Interviewer: Let's start with the target, phosphoesterase HXTX from Actinomycetes, possibly just one domain of it: MSALIVAAAFGAAAQASLDRLREQWFPPERNQLAAHLTLFHALPADALEEVTAALTRVCEQPAPAAEVTGVRSLGRGAALVVASPGLERVRGQLAAGFAGRLTRQDAHGFRPHVTVQNFVAPEVARATVARLSEGFVPWPLELTGLTVHRYLGGPWEPLAHVGFAARAD
And here is the starting binder, a minibinder of 67 residues: QLLKTGVPLPEYVEFFKRLREKYGVSDEAMFDFTMAEDFDPDESGSGLSPALQADLDRDIAAFLRAN

Co-folded model of the target and the binder:
């Protein structure tokens, strides 16, 4: 199976911070990816030009604001909850362009998050959520663009990066 | 770059091909297994048994450790 993956790109400091959380909480034998925020898991593999053009159009605006607002369980893991009405609108515009060609998972809904732990026992995940939620203070998450990768049966091949526009002021 | 390993991409792709063949895992089930960390918990998983998932995890970890 081949597919295109669309994810949000973070600013360098944000990326480093999120990667440190994965190093702390993700089982090291399973921690194969940098921290990421996926918009689409499986767009049509033969649509790279169409996907890239769509990303270029939606990135003709400044990066949407985003904030890490909490932590939630994934059942066997934990994720940071991300609030970004602007990113949700961008994702909605992209989804409309691929209506009828989305997998069930990508058509179901969009709840932006960054996984920091998975593949642990549920009681471990609950403890992680409780620990990370203690004294939690929301913090800004810098977005810089959108990326496209090709799923290659396990690994992801980087294909494109589209930056959001510079701020006018 | 989302991949954290320094393994050349063709070698990594070939490893996963052999892994699927070794355990008789379909392309779709492997996709769901490798993407599971990205899925919302309201979504279906890979359908693979816990024992099979443990075997896959062990072999992947060994491959990455050796490279």
């Amino acid at each position: 199976m081949s597919a295109l993956i669309v994810a949000a790109a973070f600013g360098a400091a944000a990326q480093a911070s999120l990667d440190r959380l994965r190093e702390q909480w993700f089982p090291p034998e399973r921690n194969q990816l940098a921290a990421h925020l996926t918009l689409f898991h499986a767009l049509p593999a033969d649509a790279l030009e169409e996907v890239t053009a769509a990303l270029t159009r939606v990135c003709e605006q400044p990066a949407p604001a985003a904030e890490v607002t909490g932590v939630r369980s994934l059942g066997r893991g934990a994720a940071l909850v991300v609030a970004s009405p602007g990113l949700e609108r961008v994702r909605g515009q992209l989804a409309a362009g691929f209506a009828g060609r989305l997998t069930r998972q990508d058509a179901h809904g969009f709840r932006p998050h960054v996984t920091v732990q998975n593949f642990v026992a549920p009681e471990v995940a609950r403890a992680t959520v409780a620990r990370l939620s203690e004294g939690f203070v929301p913090w800004p998450l810098e977005l810089t663009g959108l990326t496209v990768h090709r799923y290659l049966g396990g690994p992801w091949e980087p294909l494109a990066h589209v930056g959001f526009a510079a701020r006018a002021d | 770059q989302l991949l954290k390993t320094g393994v050349p991409l063709p070698e990594y792709v070939e490893f996963f091909k052999r892994l699927r063949e070794k355990y008789g895992v379909s392309d779709e089930a492997m996709f769901d297994f490798t993407m599971a960390e990205d899925f919302d918990p309201d979504e279906s998983g890979s359908g693979l048994s816990p024992a099979l998932q443990a075997d896959l995890d062990r072999d992947i970890a060994a491959f990455l450790r050796a490279n």

Interviewer: What does the site look like?

Designer: The family is named for its paired His-X-Thr-X motifs, which line the catalytic cleft. The target surface here mixes polar residues (His36, Thr38, His113, Thr115), greasy or aromatic ones (Ile5, Phe26, Phe119, Tyr151, Trp156) and charged ones (Arg22, Glu23, Glu29, Arg30). The binder meets it with an opening loop and three helices. All of this is computed, not measured: the structures are models, and each change in binding reflects how favorably a structure prediction model rates that variant's interface.

Interviewer: Take the binder's second helix first. Does tryptophan in place of Phe33 sacrifice binding strength?

Designer: No, predicted strength is preserved, so the current lead stays as it is. Phe33 only grazes the target's Arg30, while the tryptophan lies firmly against it. Elsewhere, the binder's Glu37 gains contacts with His36 and Asn118, but Phe31 loses His41, Asp38 loses His36 and Asp40 loses a salt bridge with Arg72. My inference is that the larger aromatic ring's gain is offset by those losses.

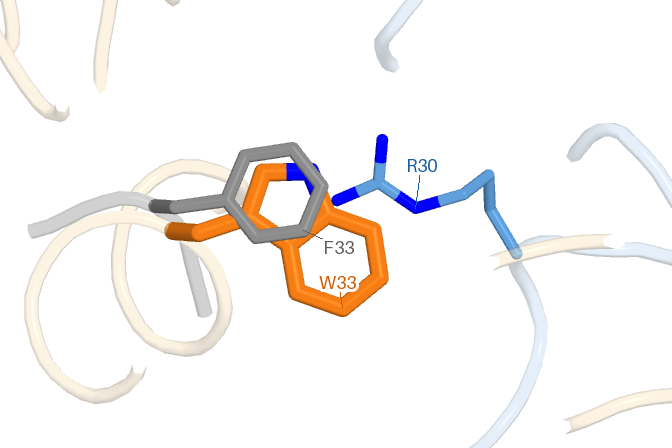
Tryptophan in place of Phe33 (orange, with the old side chain in gray) beside the target's Arg30 (blue). Throughout, dashed lines are the polar contacts of just the one model drawn; the text goes by what most predictions agree on, which may be fewer bonds.

Interviewer: If it isn't too much trouble, could you let me know whether a design with asparagine in place of Leu2 and arginine in place of Met35 is likely to hurt the interaction with the target?

Designer: Yes, it likely hurts it, and by a large margin in the prediction. In the current lead, Leu2 sits in the opening loop, sharing a backbone hydrogen bond with Ala34 and resting on His36, His149 and Trp156. Met35, on helix 2, nestles against Ile5, His41 and Trp156. The model can't place the variant reliably, so there are no new contacts to read. Polar and charged side chains probably suit these largely greasy spots poorly, but the pair can't be separated here. Neither substitution is kept.

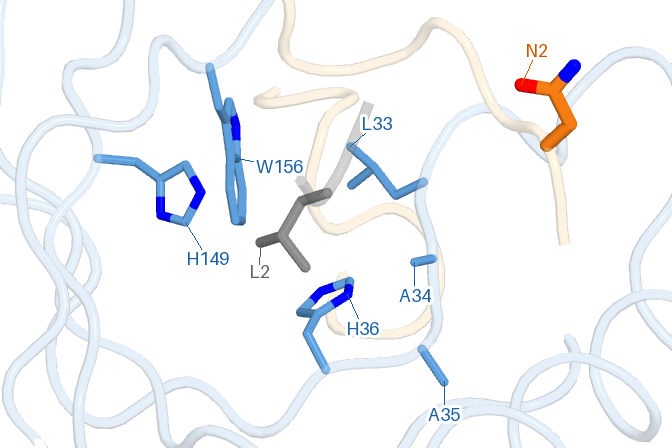
Asparagine in place of Leu2, laid onto the earlier design's pose, near Leu33, Ala34, Ala35, His36, His149 and Trp156.

Interviewer: Then take Met35 alone. How does aspartate in its place look for binding?

Designer: Poor; predicted binding deteriorates sharply, and the methionine stays. Again the model gives no dependable placement, so all we know is what is at stake: the contacts with Ile5, His41 and Trp156. A likely reason is that a short, negatively charged side chain can't replace methionine's greasy contact with Ile5 and Trp156.

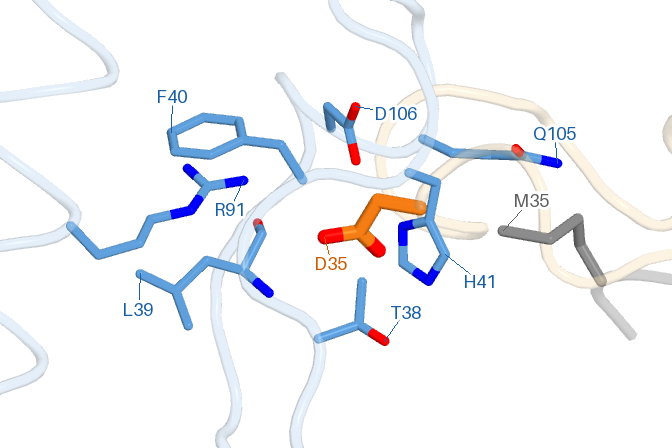
Aspartate in place of Met35, laid onto the earlier design's pose, with Thr38, Leu39, Phe40, His41, Arg91, Gln105 and Asp106 drawn.

Interviewer: Now the loop after helix 2. I would be grateful to learn whether the variant with glutamate in place of Asp42 is expected to keep, gain or lose binding to the target.

Designer: Likely to keep it, with no real change predicted, so the current lead is unaltered. Asp42 forms a salt bridge with the target's Arg111. Glutamate carries the same charge on a longer side chain, yet shows no steady contact with the target. That suggests the Arg111 salt bridge adds little in this model.

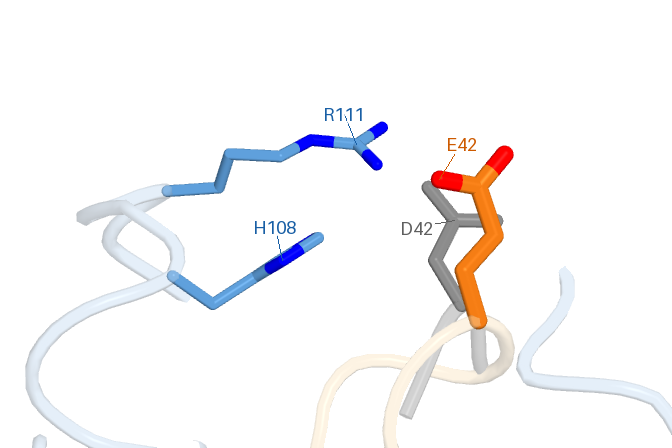
Glutamate in place of Asp42, near the target's His108 and Arg111.

Interviewer: The next design pairs methionine in place of Leu9, on helix 1, with glycine in place of Glu37, on helix 2. Should that combination be avoided?

Designer: Yes, predicted binding drops, and neither substitution is carried forward. Leu9 rests on Leu152, Pro155 and Glu157; methionine keeps the first two. The change at 37 is more drastic. Glu37 has a salt bridge with Arg22, packing against Phe26, Asn118 and Phe119, and a backbone hydrogen bond to Thr115. Only that backbone bond survives with glycine, which has no side chain to offer. The loss of contact is greater at 37, though the pairing leaves the blame unassigned.

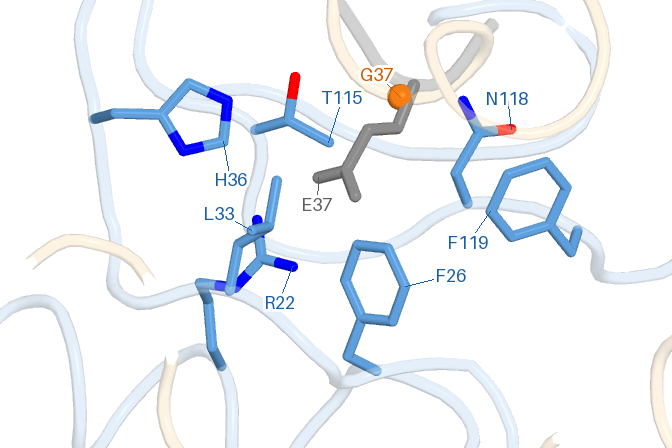
Glycine in place of Glu37, with Arg22, Phe26, Leu33, His36, Thr115, Asn118 and Phe119 drawn.

Interviewer: What if position 37 keeps a sizeable side chain but loses the charge? Does leucine in place of Glu37 help or hurt?

Designer: It hurts, by a plain margin in the prediction, and Glu37 stays. Leucine still lies against Phe119, but the salt bridge with Arg22 and the contact with Phe26 are gone, and the backbone hydrogen bond moves from Thr115 to Asn118. Next door, the binder's Asp38 loses its hydrogen bond to the target's Thr38 and its packing on His36 and His41. The simplest inference is that a greasy side chain can't answer the positive charge of Arg22.

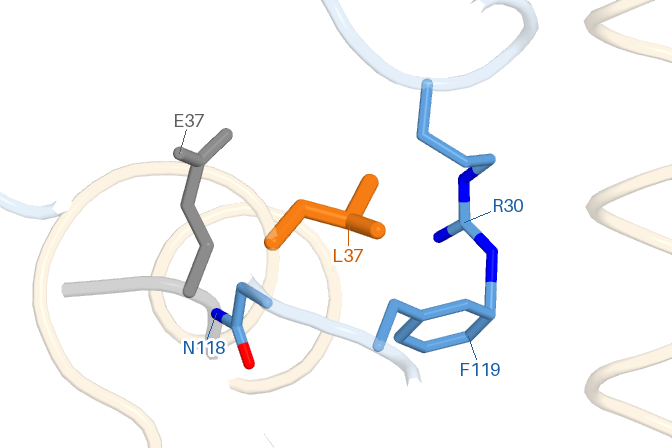
Leucine in place of Glu37, with the old binder laid onto the new pose, near Arg30, Asn118 and Phe119.

Interviewer: Back to the opening loop and helix 1. Does glutamine in place of Leu2, together with phenylalanine in place of Leu9, sacrifice binding strength?

Designer: Yes, some predicted strength is sacrificed, and both leucines stay. Glutamine loses the backbone hydrogen bond with Ala34 and the firm packing on His36, His149 and Trp156, leaving only loose touches around Leu33 and His149. Phenylalanine at 9 holds Leu152 and Glu157 but swaps Pro155 for Trp156. Glutamine's polarity may be the poorer match, though the design doesn't isolate it.

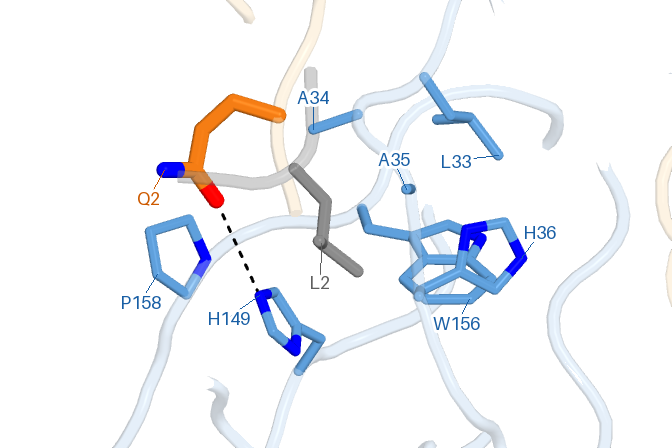
Glutamine in place of Leu2, near Leu33, Ala34, Ala35, His36, His149, Trp156 and Pro158.

Interviewer: Helix 3 hasn't come up yet. If it isn't too much trouble, could you let me know whether alanine in place of Asp57 plus valine in place of Leu64 is likely to hurt the interaction with the target?

Designer: No, it should actually help: predicted binding improves, and both substitutions enter the current lead. The local contacts don't explain why. Asp57 gives up a salt bridge with Arg30, though alanine still touches that residue, and valine only brushes Gln32, where Leu64 packed. Elsewhere, Lys4 gains a hydrogen bond to the backbone of Asn31, Glu37 a backbone bond to Asn118, and Asp38 a bond to His41, while a few other contacts disappear. Those gains may matter, but that is a guess.

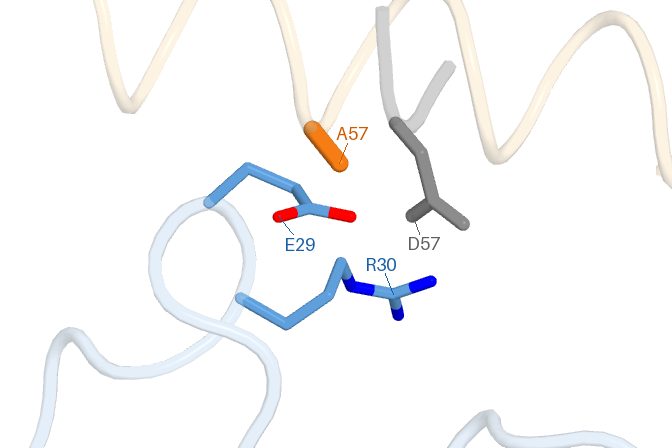
Alanine in place of Asp57, near the target's Glu29 and Arg30.

Interviewer: On that new lead, how does glutamine in place of Thr34, on helix 2, look for binding?

Designer: Promising: predicted binding improves again, and glutamine joins the current lead. Thr34 merely skims Tyr151, Gly154 and Trp156. Glutamine forms hydrogen bonds to Tyr151 and to the backbone of Gly154, and packs on Gly154 and Trp156. A longer, polar side chain plausibly suits this spot because it can reach both partners. The gain comes despite lost contacts elsewhere, including Met35 with Ile5.

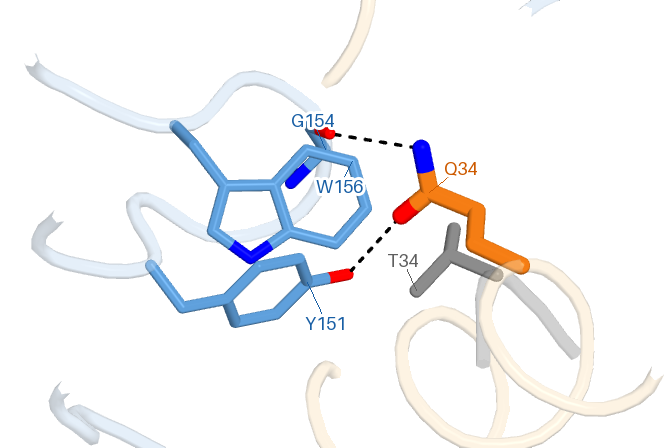
Glutamine in place of Thr34, near Tyr151, Gly154 and Trp156.

Interviewer: I would be grateful to learn whether the variant with isoleucine in place of Glu37 and tyrosine in place of Arg58, on helix 3, is expected to keep, gain or lose binding to the target.

Designer: Likely to lose binding, and by a large margin, so both substitutions are dropped. In the current lead, Glu37 pairs with Arg22, packs on Phe26, Leu33 and Phe119, and has backbone bonds to Thr115 and Asn118. Isoleucine keeps only Phe119 and the Asn118 bond. Asp38 picks up the salt bridge with Arg22, evidently without rescuing the design. At 58, arginine and tyrosine alike just graze Glu29. Losing the charge at 37 is a reasonable suspect, but tyrosine's share is unknown.

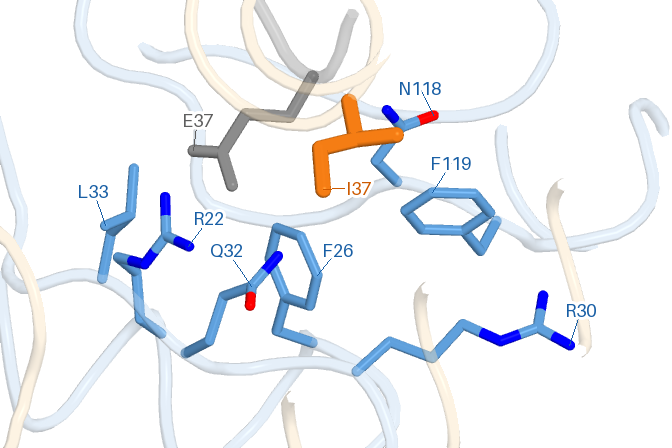
Isoleucine in place of Glu37, with Arg22, Phe26, Arg30, Gln32, Leu33, Asn118 and Phe119 drawn.

Interviewer: Suppose position 37 keeps its charge on a shorter side chain: aspartate in place of Glu37, alongside proline in place of Asp40 in the following loop. Should this design be avoided?

Designer: Yes, predicted binding drops, and the current lead stands. Aspartate keeps the salt bridge with Arg22, the packing on Phe26 and Leu33 and both backbone bonds, losing only Phe119. Proline touches Leu74 more weakly than Asp40 does, and nearby Pro41 loses Phe119 while Asp42 loses its salt bridge with Arg76. The disturbed loop may therefore carry much of the cost, but the two substitutions can't be untangled.

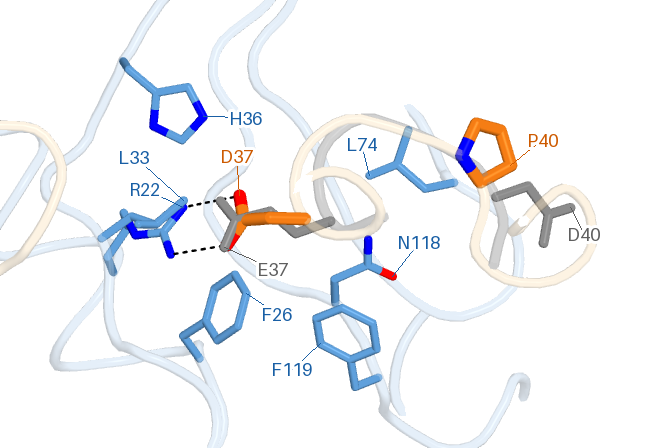
Aspartate in place of Glu37 and proline in place of Asp40, near Arg22, Phe26, Leu33, His36, Leu74, Asn118 and Phe119.

Interviewer: And the minimal side chain, on its own: does alanine in place of Glu37 help or hurt?

Designer: It hurts; the prediction shows a plain loss, and glutamate is retained. Alanine keeps contact with Phe119 and the backbone bond to Asn118, but loses the Arg22 salt bridge, the packing on Phe26 and Leu33, and the backbone bond to Thr115. With no companion substitution to blame, this suggests that glutamate's charge and length both earn their place.

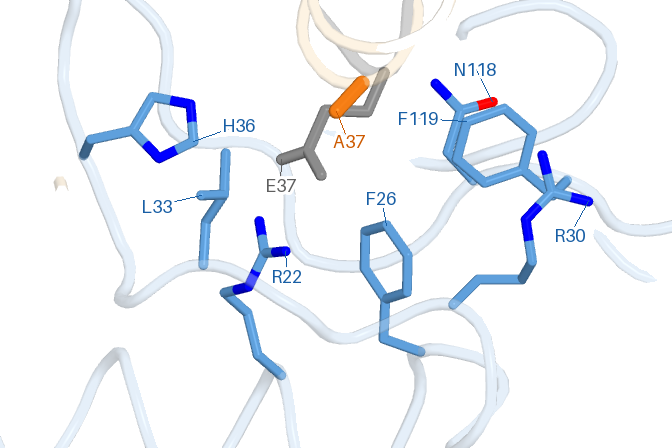
Alanine in place of Glu37, with Arg22, Phe26, Arg30, Leu33, His36, Asn118 and Phe119 drawn.

Interviewer: One step along the helix, does lysine in place of Asp38 sacrifice binding strength?

Designer: Yes, a great deal of it is predicted to go, so Asp38 stays. The aspartate hydrogen-bonds to His36, Thr38 and His41 on the target, with a backbone bond to His113. Lysine keeps none of these and rests on Gln105 instead. Neighboring Glu37 also loses Arg22, Phe26 and Leu33. Swapping a compact negative group for a long positive one probably removes the hydrogen-bonding partner this polar cluster needs.

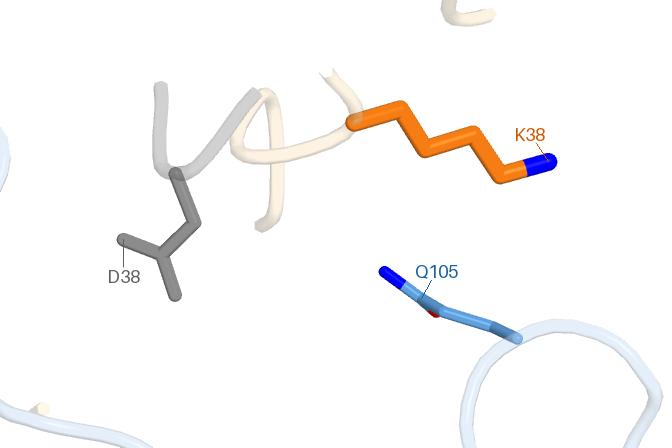
Lysine in place of Asp38, with the old binder laid onto the new pose, near the target's Gln105.

Interviewer: If it isn't too much trouble, could you let me know whether glutamine in place of Leu3, in the opening loop, with tyrosine in place of Phe16, on helix 1, is likely to hurt the interaction with the target?

Designer: No, it should actually help: predicted binding improves, and both substitutions go into the current lead. Leu3 packs on Leu33 and Pro155. Glutamine lets go of Leu33, keeps Pro155 and adds a hydrogen bond to the backbone of Trp156. Tyrosine at 16 touches Gly154 and Pro155 just as phenylalanine does. The new hydrogen bond is the likelier source of the gain, though tyrosine could contribute in ways the contacts don't show.

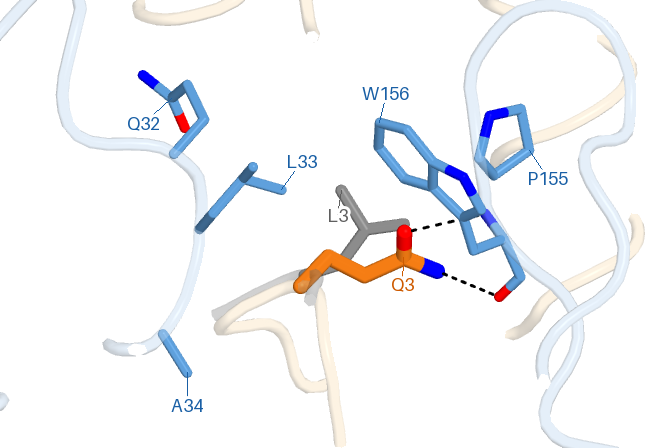
Glutamine in place of Leu3, near Gln32, Leu33, Ala34, Pro155 and Trp156.

Interviewer: Next to it, how does phenylalanine in place of Leu2 look for binding?

Designer: Unremarkable, with predicted binding essentially unchanged, so leucine remains. Phenylalanine keeps every contact Leu2 has, with Ile5, His36, His149, Trp156 and the backbone of Ala34, and adds Leu33. Perhaps leucine already fills this greasy spot well enough that extra bulk brings little.

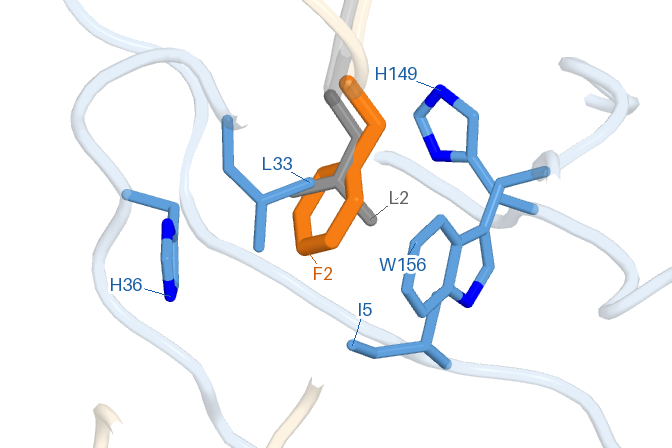
Phenylalanine in place of Leu2, near Ile5, Leu33, His36, His149 and Trp156.

Interviewer: I would be grateful to learn whether the variant with leucine in place of Gln34 and lysine in place of Ala61, on helix 3, is expected to keep, gain or lose binding to the target.

Designer: Likely to lose binding, with a large predicted drop, and the current lead is kept. Leucine still packs on Gly154 and Trp156 but can't form the hydrogen bonds to Tyr151 and the Gly154 backbone. Lysine lies against Glu29, as Ala61 does. Lys4 also loses its bond to the Asn31 backbone. The missing hydrogen bonds at 34 are a sensible explanation, but lysine's part isn't isolated.

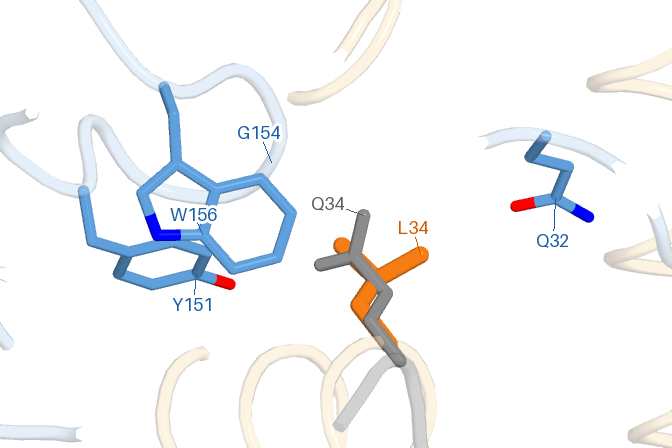
Leucine in place of Gln34, near Gln32, Tyr151, Gly154 and Trp156.

Interviewer: So which design is the best overall?

Designer: The one that took in glutamine at 3 and tyrosine at 16, on top of alanine at 57, valine at 64 and glutamine at 34. It is predicted to bind far better than the starting design, though whether it binds in reality is unknown. Its sequence is: QLQKTGVPLPEYVEFYKRLREKYGVSDEAMFDFQMAEDFDPDESGSGLSPALQADLARDIAAFVRAN

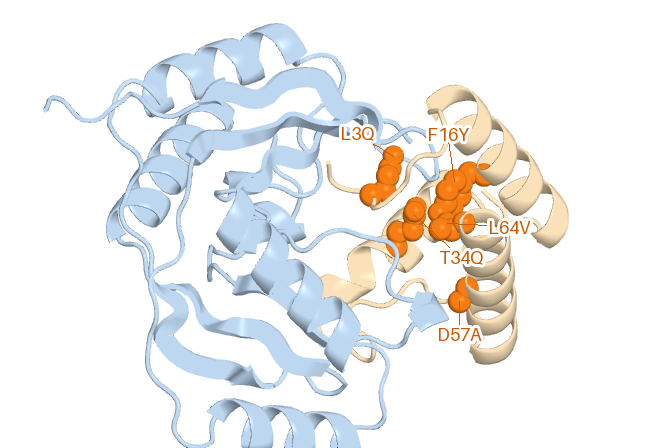
The whole final complex, with the target in pale blue, the binder in pale orange and the side chains that differ from the start as orange spheres.

Interviewer: What, then, does this target want from a binder?

Designer: The predictions favor a polar, negatively charged stretch on helix 2. Position 37 wants glutamate, facing Arg22 and Phe26: leucine and alanine each lose on their own, and glycine, isoleucine and aspartate lose in company. Position 38 wants aspartate for the His36, Thr38 and His41 cluster; lysine there is very costly. Position 34 favors glutamine, which reaches Tyr151 and Gly154, while leucine fares badly alongside a second change.

Around Ile5 and Trp156, the predictions favor greasy side chains. Position 35 should stay methionine rather than take a charge, and position 2 accepts leucine or phenylalanine; asparagine and glutamine there appear only in losing pairs. Not everything near Trp156 must be greasy, though: glutamine at 3 can bond to its backbone, and it arrived in a winning pair.

Other positions are more forgiving. Tryptophan at 33 and glutamate at 42 change little, and the salt bridge from 57 to Arg30 seems dispensable, at least when 64 changes too. Be wary of proline at 40, where the loop loses contacts, though that case isn't isolated. Above all, avoid trading away a side chain that meets a specific charge or hydrogen-bonding partner for one that merely fills space.